The target was a bacterial 3'-5' exonuclease.

Target sequence: MAFDVETPNRYNNRICSIGLTVINDGAITETLYYLINPEAEFDRANIMIHGIKPIDVLDAPVFTEVWDEIREYFRSSLITAHNATFDLCVLRNTLQAYGISESKTNYVCTLQMARNTIKDVENYRLPTLCKYAGIELQHHNALSDSYGCAELLRHLLNSGVTLDDYIRTFYFAVENKSNHDYRSRSRSRKRLIT

Starting nanobody, numbered sequentially along the chain: EVQLVESGGGLVQPGGSLRLSCAASGRTISTYNMAWFRQAPGQEREFVAGIPAPGGLPLYADSVRGRFTNSRDNSKNTLYLQMNSLRAEDTAVYYCAATKSRRDSVSTDEEKYQYWGQGTLVTVSS

Modelled complex:
């Protein structure tokens, strides 16, 4: 299952939208999109990137309500995302912010797979790779990006990439907080810009 | 309740084109996830194309991708399926399906859809 998230601000511990695209037997069988009330302030920089404003999520379900509907996808599926550790870290931080316990998930990163397989591209951003693969990417939103990620994974597998070489485990229950500087990192700004 | 009525089926030669319409009544379809399914003689019903509410990224079965275009016109309360480069394998009864959801979704599972039309026959014959 591919997923993508949009964040309201630079703290990367809340989610304002999530897109899911499910692959079964090499075919896309389901797509899901949620706007989420992140219960947090929005940074203007984030709004400029994804176009989601506070008014758009005022009546949206909160994260705990959405998680109750989607958590089984993360428990029962091989997960994928483009630059997957970023989206999984946002998810982990959001789960921790709401006091939700999750153990682990198995994942593959389409960015990592593409860097090892596709050579003649300007960059490894999802729009560039989708164009290379002949995948129409209609929106810069979590649904379109999860769909594009799923189609990119299908392209890579059809070109002969061995999925098992890229499977990694991501742990949601990370021992935290012995490092007081971790919040000063600007990694989230690079994600929001792309 | 939503009532769905398909139209535009008929006999067409291989390589031809046809446009199906699904007129909805009783409720507006702007909040409904919509899909087309088809059933050939002696086969199970299969997913063809879907489009989420209020309209957005359509999903296509691999067998029709690049040949069929799913769209909706919420002002006319109508779903369309433009079918190009038709093949003998496309011969089937085509069904329009809908489900109300508070989320934008498309599924290839027919059990996710609450409302169904009676179908329209498309025959691709040489």
């Amino acid at each position: 299952m591919a997923f993508d998230v949009e964040t309201p601000n630079r703290y990367n511990n809340r989610i304002c939208s999530i897109g899911l695209t499910v692959i079964n037997d090499g075919a896309i069988t389901e797509t899901l999109y949620y706007l989420i009330n992140p219960e947090a302030e929005f940074d203007r920089a984030n709004i400029m990137i994804h176009g989601i404003k506070p008014i758009d999520v005022l009546d949206a379900p909160v994260f705990t309500e959405v998680w109750d509907e989607i958590r089984e996808y993360f428990r029962s599926s091989l997960i994928t995302a483009h630059n997957a550790t970023f989206d999984l870290c946002v998810l982990r931080n959001t789960l921790q912010a709401y006091g939700i316990s999750e153990s682990k998930t198995n994942y593959v990163c389409t960015l990592q797979m593409a860097r090892n397989t596709i050579k003649d591209v300007e960059n490894y951003r999802l729009p560039t790779l989708c164009k290379y693969a002949g995948i129409e990417l209609q929106h810069h939103n979590a649904l379109s990006d999860s769909y594009g990620c799923a189609e990119l994974l299908r392209h890579l597998l059809n070109s002969g990439v061995t999925l098992d070489d890229y499977i990694r485990t991501f742990y949601f229950a990370v021992e935290n907080k012995s490092n007081h500087d971790y919040r000063s990192r600007s990694r989230s700004r690079k994600r929001l810009i792309t | 309740e939503v009532q769905l009525v398909e139209s535009g089926g008929g006999l067409v030669q291989p390589g031809g084109s046809l446009r199906l319409s699904c007129a909805a009544s009783g409720r507006t379809i702007s909040t409904y996830n919509m899909a087309w399914f088809r059933q050939a003689p002696g086969q199970e019903r299969e997913f063809v194309a879907g489009i989420p509410a209020p309209g957005g990224l359509p999903l296509y079965a691999d067998s029709v991708r690049g040949r069929f275009t799913n769209s909706r016109d919420n002002s006319k309360n109508t779903l369309y399926l433009q079918m190009n480069s038709l093949r003998a394998e496309d011969t089937a009864v085509y069904y329009c399906a809908a489900t109300k959801s508070r989320r934008d979704s498309v599924s290839t599972d027919e059990e996710k859809y609450q409302y169904w039309g009676q179908g329209t026959l498309v025959t691709v014959s040489s």

All structures and binding outcomes described here were predicted by computation, and none was measured.

The first round tried Ser105Pro in the binder's CDR3, where the serine rested against the target's Leu32. The variant came out far behind the starting design in the prediction, and no reliable binding pose emerged. The binder's neighboring Asp104 and Val106 formed backbone hydrogen bonds with a target strand, so proline, with its constrained backbone and missing amide hydrogen, may have disrupted that pairing.

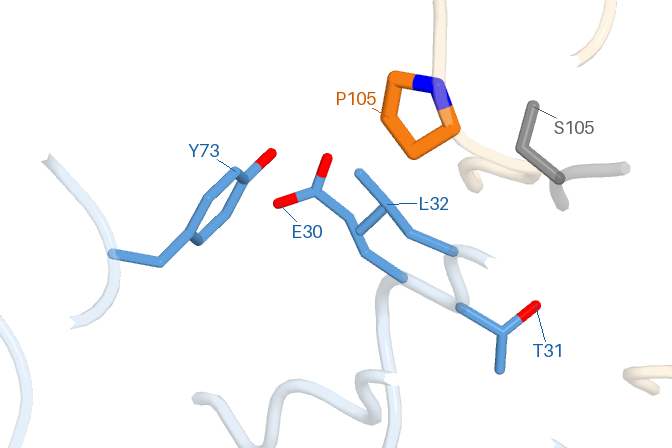
Ser105Pro is shown near the target's Thr31 and Leu32, with the old side chain gray, the new one orange and target residues blue. Dashes in these pictures mark polar contacts in a single prediction; the text follows the consensus of the predictions, so the two can differ.

Arg102His + Arg103Tyr replaced two CDR3 arginines that formed salt bridges with the target's Glu69. Arg103 also lay against the target's Leu32 and Tyr34, hydrogen bonding to the latter. This pair was a poorer predicted binder than the incumbent, still the starting design. His102 touched and hydrogen bonded to Glu69, while Tyr103 kept only the packing. Both salt bridges were gone, though the contacts alone could not establish that as the cause.

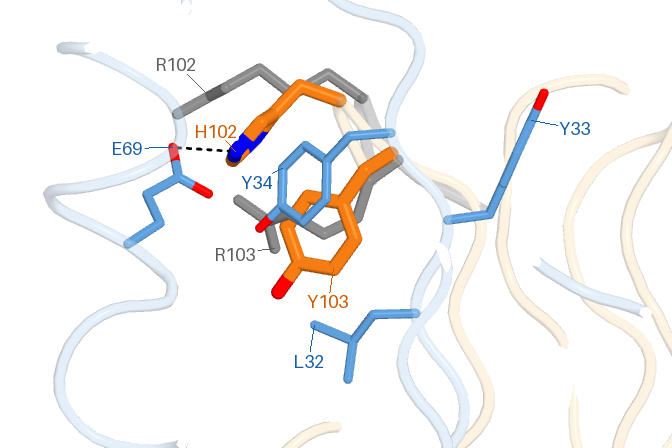
Arg102His + Arg103Tyr is shown with the target's Leu32, Tyr34 and Glu69.

Next came Leu59Lys + Ser107Ala. The binder's Leu59, in CDR2, sat against the target's Ile28, and Ser107 in CDR3 only grazed the target's Thr29 and Glu30. The variant was far inferior by the score and could not be placed on the target with confidence. Putting a charge against a hydrophobic residue was a plausible cause, although the lysine was not tested alone.

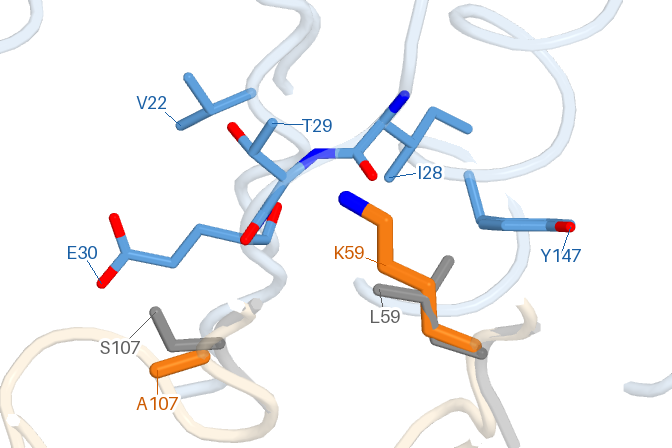
Leu59Lys + Ser107Ala is laid onto the earlier design's pose, near the target's Ile28, Thr29, Glu30 and Tyr147.

Round four combined Gly56Asp + Leu57Phe + Arg102His. In CDR2, Gly56 had no lasting contact and Leu57 touched the target's Gln138 and Tyr147, while Arg102 in CDR3 paired with the target's Glu69. The combination was predicted to bind more tightly and became the incumbent. Phe57 kept the leucine's partners and added the target's Leu143 and Ser144, Asp56 brushed Gln138, and His102 hydrogen bonded to Glu69. The larger ring may have covered this helical surface better, but the gain belonged to the three replacements together.

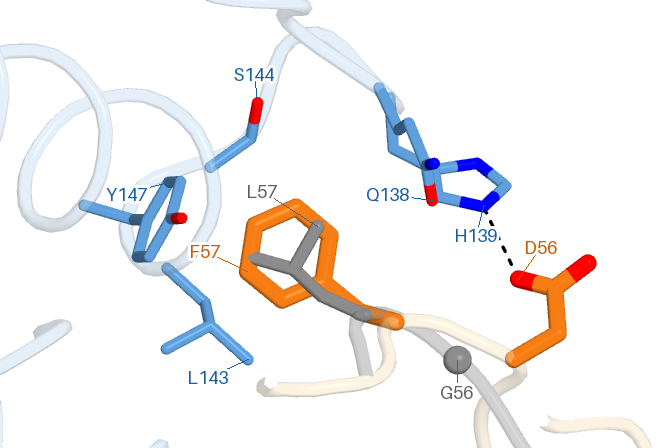
Leu57Phe and Gly56Asp are shown with the target's Gln138, Leu143, Ser144 and Tyr147.

Pro54Thr + Pro58Thr exchanged two CDR2 prolines, the first without a steady target contact and the second just reaching the target's Gln138. The result came out ahead in the prediction, and both threonines were carried forward. Thr54 still made no steady contact, but the backbone of Thr58 hydrogen bonded to Gln138. The binder's Phe57 traded the target's Ser144 for Thr31, His102 settled against Glu69, and Ser105 eased away from Leu32. Removing the prolines may have let the loop adopt a better fit.

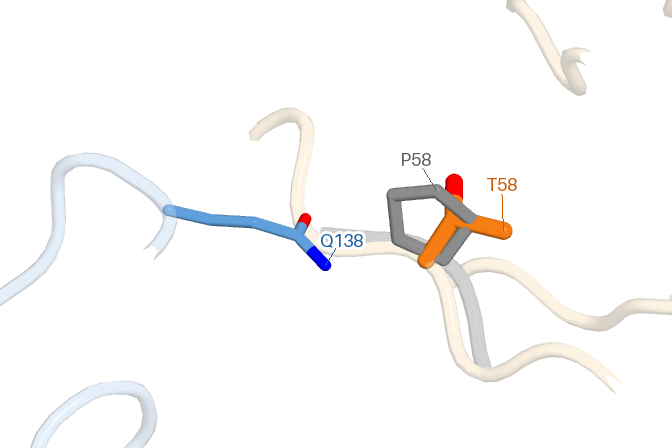
Pro58Thr is shown beside the target's Gln138.

Phe57Leu + Thr58Leu + Leu59Ile altered three consecutive CDR2 residues. Phe57 had contacted the target's Thr31, Gln138, Leu143 and Tyr147, Thr58 had bonded to Gln138, and Leu59 had touched Ile28 and Tyr147. The variant was inferior to the incumbent by the score. Leu57 retained only Leu143 and Tyr147, Leu58 lacked the backbone hydrogen bond, and Ile59 moved from Ile28 to Thr31. The loop probably gripped less well overall.

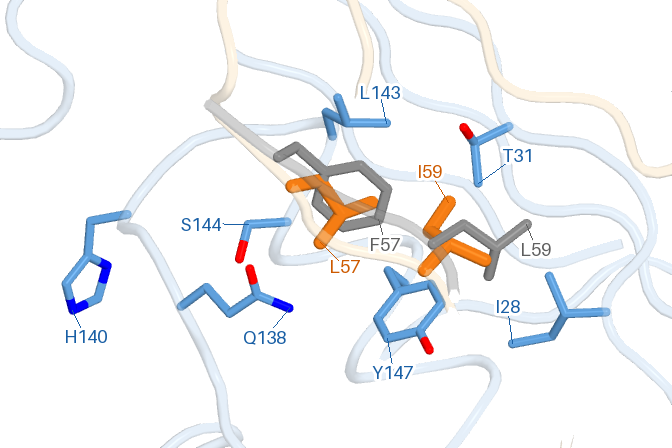
Phe57Leu and Leu59Ile are shown with the target's Ile28, Thr31, Gln138, Leu143 and Tyr147.

Gly55Asn + Ser107Phe enlarged a CDR2 glycine with no regular partner and the CDR3 serine that skimmed the target's Thr29 and Glu30. Predicted binding was essentially unchanged, so the incumbent stayed. Asn55 reached the target's Leu143, Phe107 lay against Glu30 and Leu32, and the binder's Val106 gained a hydrogen bond to Thr31. These extra contacts did not explain the flat result.

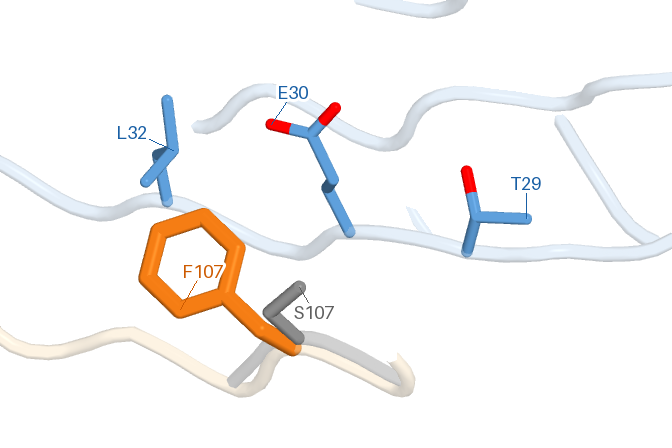
Ser107Phe is shown with the target's Thr29, Glu30 and Leu32.

The eighth round tested Phe57Leu + Thr58Val + Arg103Tyr. Phe57 and Thr58 both engaged the target's Gln138, with the ring also spanning Thr31, Leu143 and Tyr147, while Arg103 contacted Leu32, Tyr34 and Glu69. This design was predicted to bind more weakly. Leu57 again gave up Thr31 and Gln138, Val58 lost the hydrogen bond, and Tyr103 kept packing without polar bonds. The binder's Leu59 also left Tyr147. The repeated loss of the ring was a likely contributor.

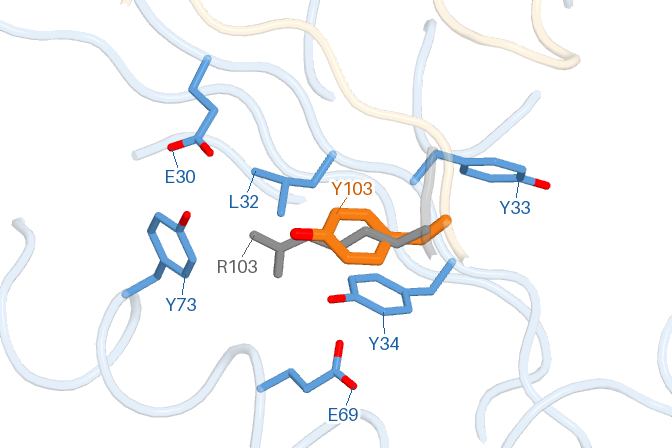
Arg103Tyr is shown with the target's Leu32, Tyr34 and Glu69.

Gly55Ile changed only the CDR2 glycine, which still had no steady hold on the target. It was a better predicted binder and took over as the incumbent. Ile55 nestled against the target's Tyr33, Asn141 and Leu143, and the binder's Phe57 regained Ser144. As a lone replacement, it could take the credit, probably because its branched hydrophobic side chain filled space that glycine had left empty.

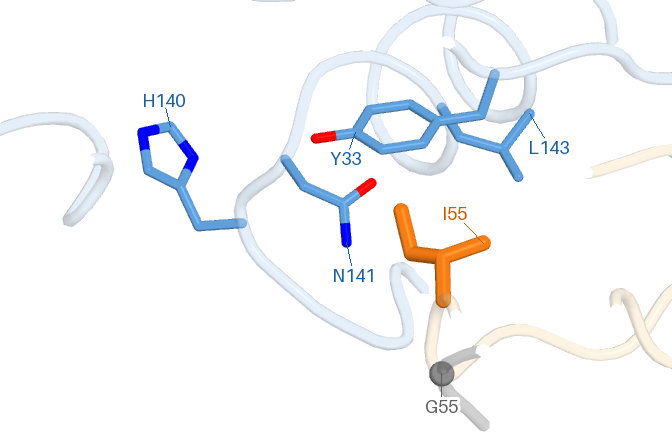
Gly55Ile is shown with the target's Tyr33, Asn141 and Leu143.

Arg103Val + Thr108Ser shortened two CDR3 side chains. Arg103 had contacted the target's Leu32, Tyr34 and Glu69, and Thr108 had touched Thr29 and hydrogen bonded to its backbone. The variant was level with the incumbent by the score and was not adopted. Ser108 preserved all the threonine's interactions, while Val103 kept the packing on Leu32 and Tyr34. The arginine's polar bonds therefore seemed dispensable in this design.

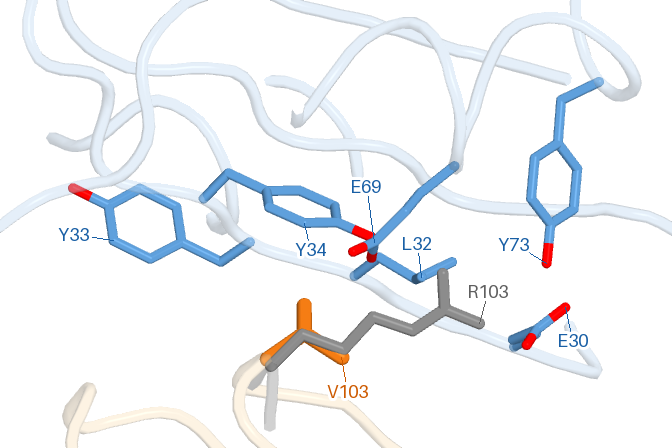
Arg103Val is shown with the target's Leu32, Tyr34 and Glu69.

In Thr58Gly + Ser105Asn + Ser107Asp, the binder's Thr58 had bonded through its backbone to the target's Gln138, Ser105 had lightly touched Thr31 and Leu32, and Ser107 had grazed Thr29 and Glu30. The prediction showed no real difference. Gly58 kept the bond, which needed no side chain. Asn105 hydrogen bonded to Glu30 and the Thr31 backbone and met Leu32, and the binder's Arg65 bonded to the target's Tyr147. Asp107, however, put a negative charge against Glu30, possibly offsetting those gains.

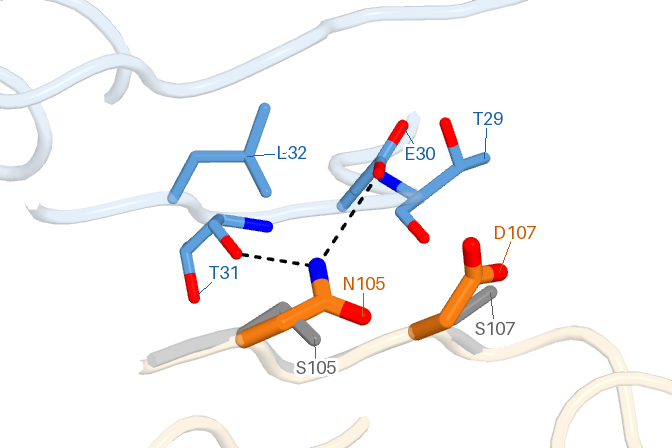
Ser105Asn and Ser107Asp are shown with the target's Glu30, Thr31 and Leu32.

Thr58Val + Arg103Tyr revisited the binder's links to the target's Gln138 and to Leu32, Tyr34 and Glu69. The pair came out about even with the incumbent. Val58 had no steady contact, Tyr103 kept only its packing, and the binder's Arg65 again bonded to Tyr147. This pointed toward Phe57Leu as the costly part of round eight, although Ile55 had arrived since. It also showed that a design lacking both original salt bridges to Glu69 could hold its ground.

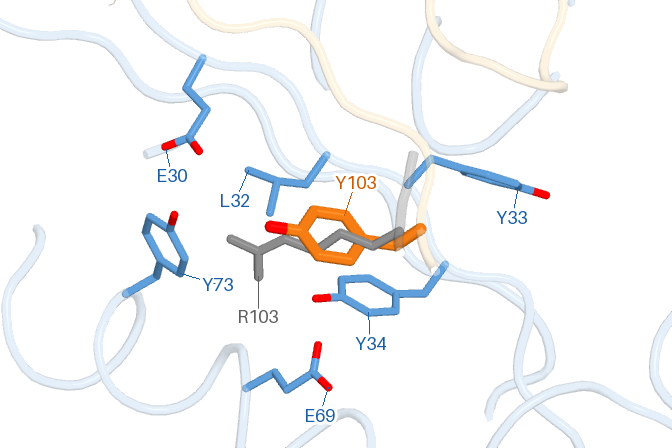
Arg103Tyr is shown among the target's Leu32, Tyr34 and Glu69.

Phe57Leu + Arg103Lys + Asp104Gly touched both loops. Phe57 had spanned the target's Thr31, Gln138, Leu143, Ser144 and Tyr147, Arg103 had held its usual partners, and Asp104 had lain against Tyr33 while pairing with its backbone. The variant fell behind in the prediction. Lys103 kept the packing and the Glu69 salt bridge but not the Tyr34 hydrogen bond, and Gly104 kept only the backbone pairing. Leu57 lost Thr31 and Gln138, while the binder's Ile55 and Leu59 slipped from Asn141 and Tyr147, respectively. This suggested that the ring helped seat its neighbors too.

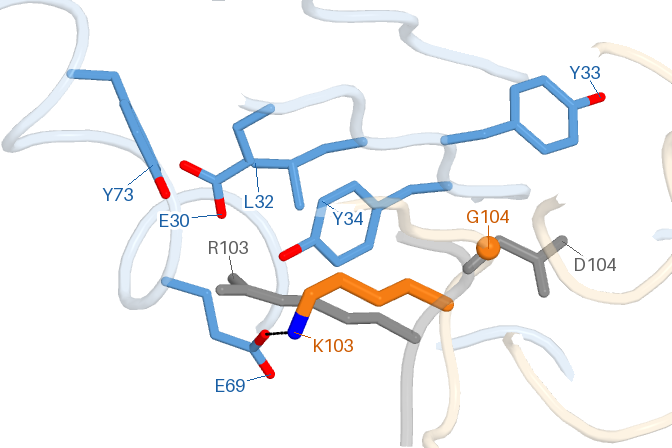
Arg103Lys and Asp104Gly are shown with the target's Leu32, Tyr33, Tyr34 and Glu69.

Asp56Glu lengthened a CDR2 side chain that, in the incumbent, now touched and hydrogen bonded to the target's His139. Predicted binding stayed about the same. Glu56 made the same contacts, so the site apparently had room for the extra length without rewarding it.

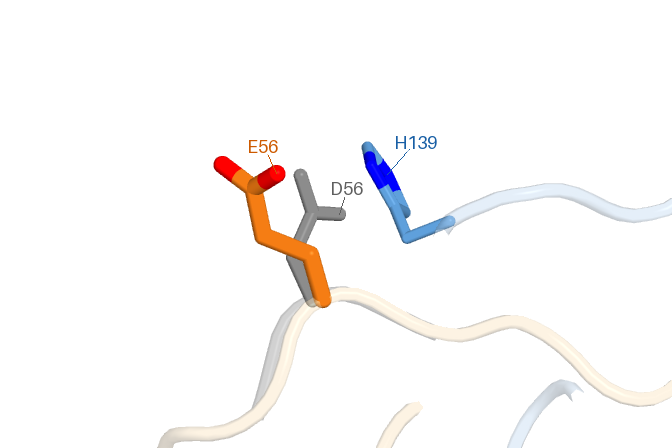
Asp56Glu is shown beside the target's His139.

Asp56Asn instead removed the charge from that partner of the target's His139. The variant was neither superior nor inferior by the score. Asn56 retained both the packing and the hydrogen bond, suggesting that a neutral polar group sufficed.

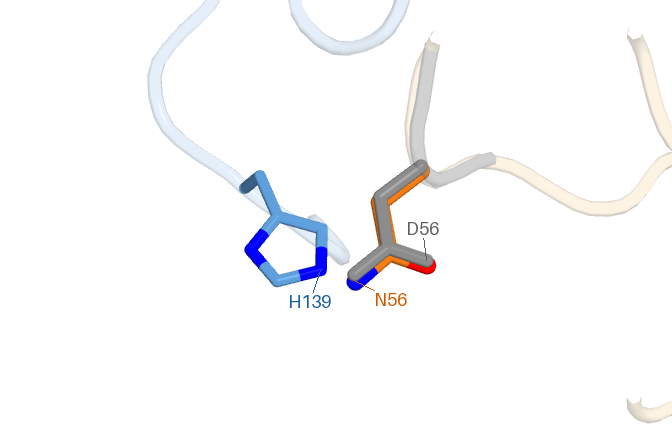
Asp56Asn is shown beside the target's His139.

Ile55Val + Ser107Asn changed the isoleucine lying against the target's Tyr33, Asn141 and Leu143, along with the serine near Thr29 and Glu30. This was a comparable predicted binder, and the incumbent remained. Val55 held only Tyr33, while Asn107 met Glu30 and the binder's Val106 added a hydrogen bond to Thr31. Either the Tyr33 contact supplied much of the benefit at position 55, or the CDR3 gains masked a loss.

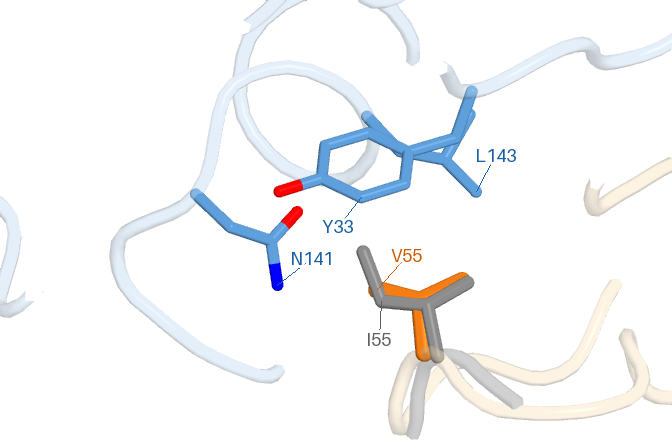
Ile55Val is shown with the target's Tyr33, Asn141 and Leu143.

Leu59Tyr + Arg103Tyr replaced the leucine touching the target's Ile28 and Tyr147 and the arginine contacting Leu32, Tyr34 and Glu69. Binding was predicted to be weaker. Tyr59 kept both partners and even hydrogen bonded to the Ile28 backbone, while Tyr103 again only packed. Elsewhere, the binder's His102 reached Tyr34 and its Lys112 paired with Glu30, but Phe57 lost Ser144. Since Tyr103 had been tolerated in round twelve, the bulkier Tyr59 was the likelier problem, though the contacts gave no clear reason.

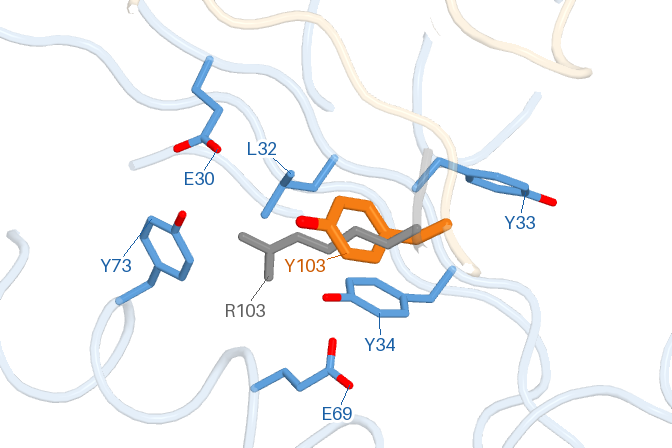
Arg103Tyr is shown next to the target's Leu32, Tyr34 and Glu69.

Pro52Thr + Asp56Phe + Phe57Val reworked CDR2, where Pro52 grazed the target's Leu143, Asp56 bonded to His139, and Phe57 reached from Thr31 to Gln138, Leu143, Ser144 and Tyr147. The variant was a far poorer predicted binder. Thr52 and Phe56 made only glancing contacts, Val57 kept just Leu143, and the binder's Ile55 lost Asn141. A ring at position 56 apparently could not stand in for the one at 57, and the His139 hydrogen bond was gone as well.

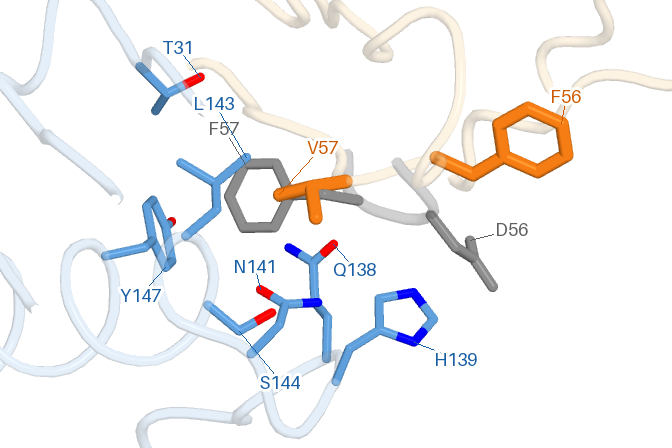
Phe57Val and Asp56Phe are shown with the target's Thr31, Gln138, His139, Leu143 and Tyr147.

The best design overall was the incumbent from round nine, carrying Pro54Thr + Gly55Ile + Gly56Asp + Leu57Phe + Pro58Thr + Arg102His. It came out far ahead of the starting nanobody in the prediction, with a confidently modelled interface.

Final sequence: EVQLVESGGGLVQPGGSLRLSCAASGRTISTYNMAWFRQAPGQEREFVAGIPATIDFTLYADSVRGRFTNSRDNSKNTLYLQMNSLRAEDTAVYYCAATKSHRDSVSTDEEKYQYWGQGTLVTVSS

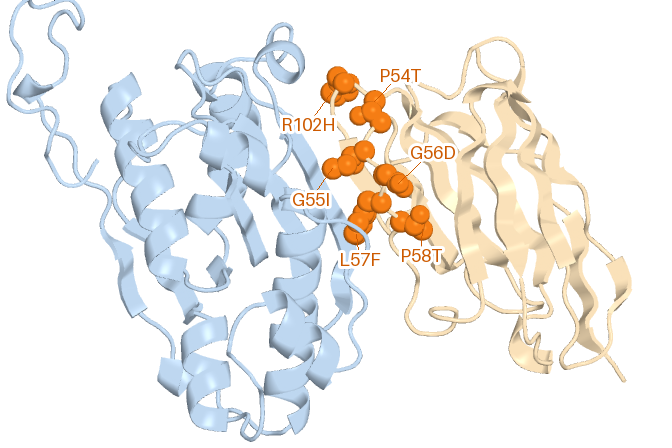
The final complex is shown with the target pale blue, the binder pale orange and the side chains that differ from the start as orange spheres.

Against this target, the predictions favored a closely packed CDR2. Phenylalanine at binder position 57 covered the target's Thr31, Gln138, Leu143, Ser144 and Tyr147, and every variant that shrank it came out behind, always alongside other replacements. Position 55 favored a branched hydrophobe against the target's Tyr33, with isoleucine also reaching Asn141 and Leu143. Position 56 accepted aspartate, glutamate or asparagine as a partner for the target's His139. Position 58 contributed through its backbone, and position 59 did best as leucine against the target's Ile28 and Tyr147.

In CDR3, the favored designs paired the backbones of binder residues 104, 106 and 108 with the target's Tyr33, Thr31 and Thr29. Position 103 packed on the target's Leu32 and Tyr34 but did not always need a charge, and position 107 tolerated varied side chains without a clear gain. The framework's Asp62 and Arg65 formed salt bridges with the target's Arg154 and Glu151, respectively, but were never varied. The predictions argued against proline at 105 and, less directly, against lysine or tyrosine at 59 or a smaller side chain at 57.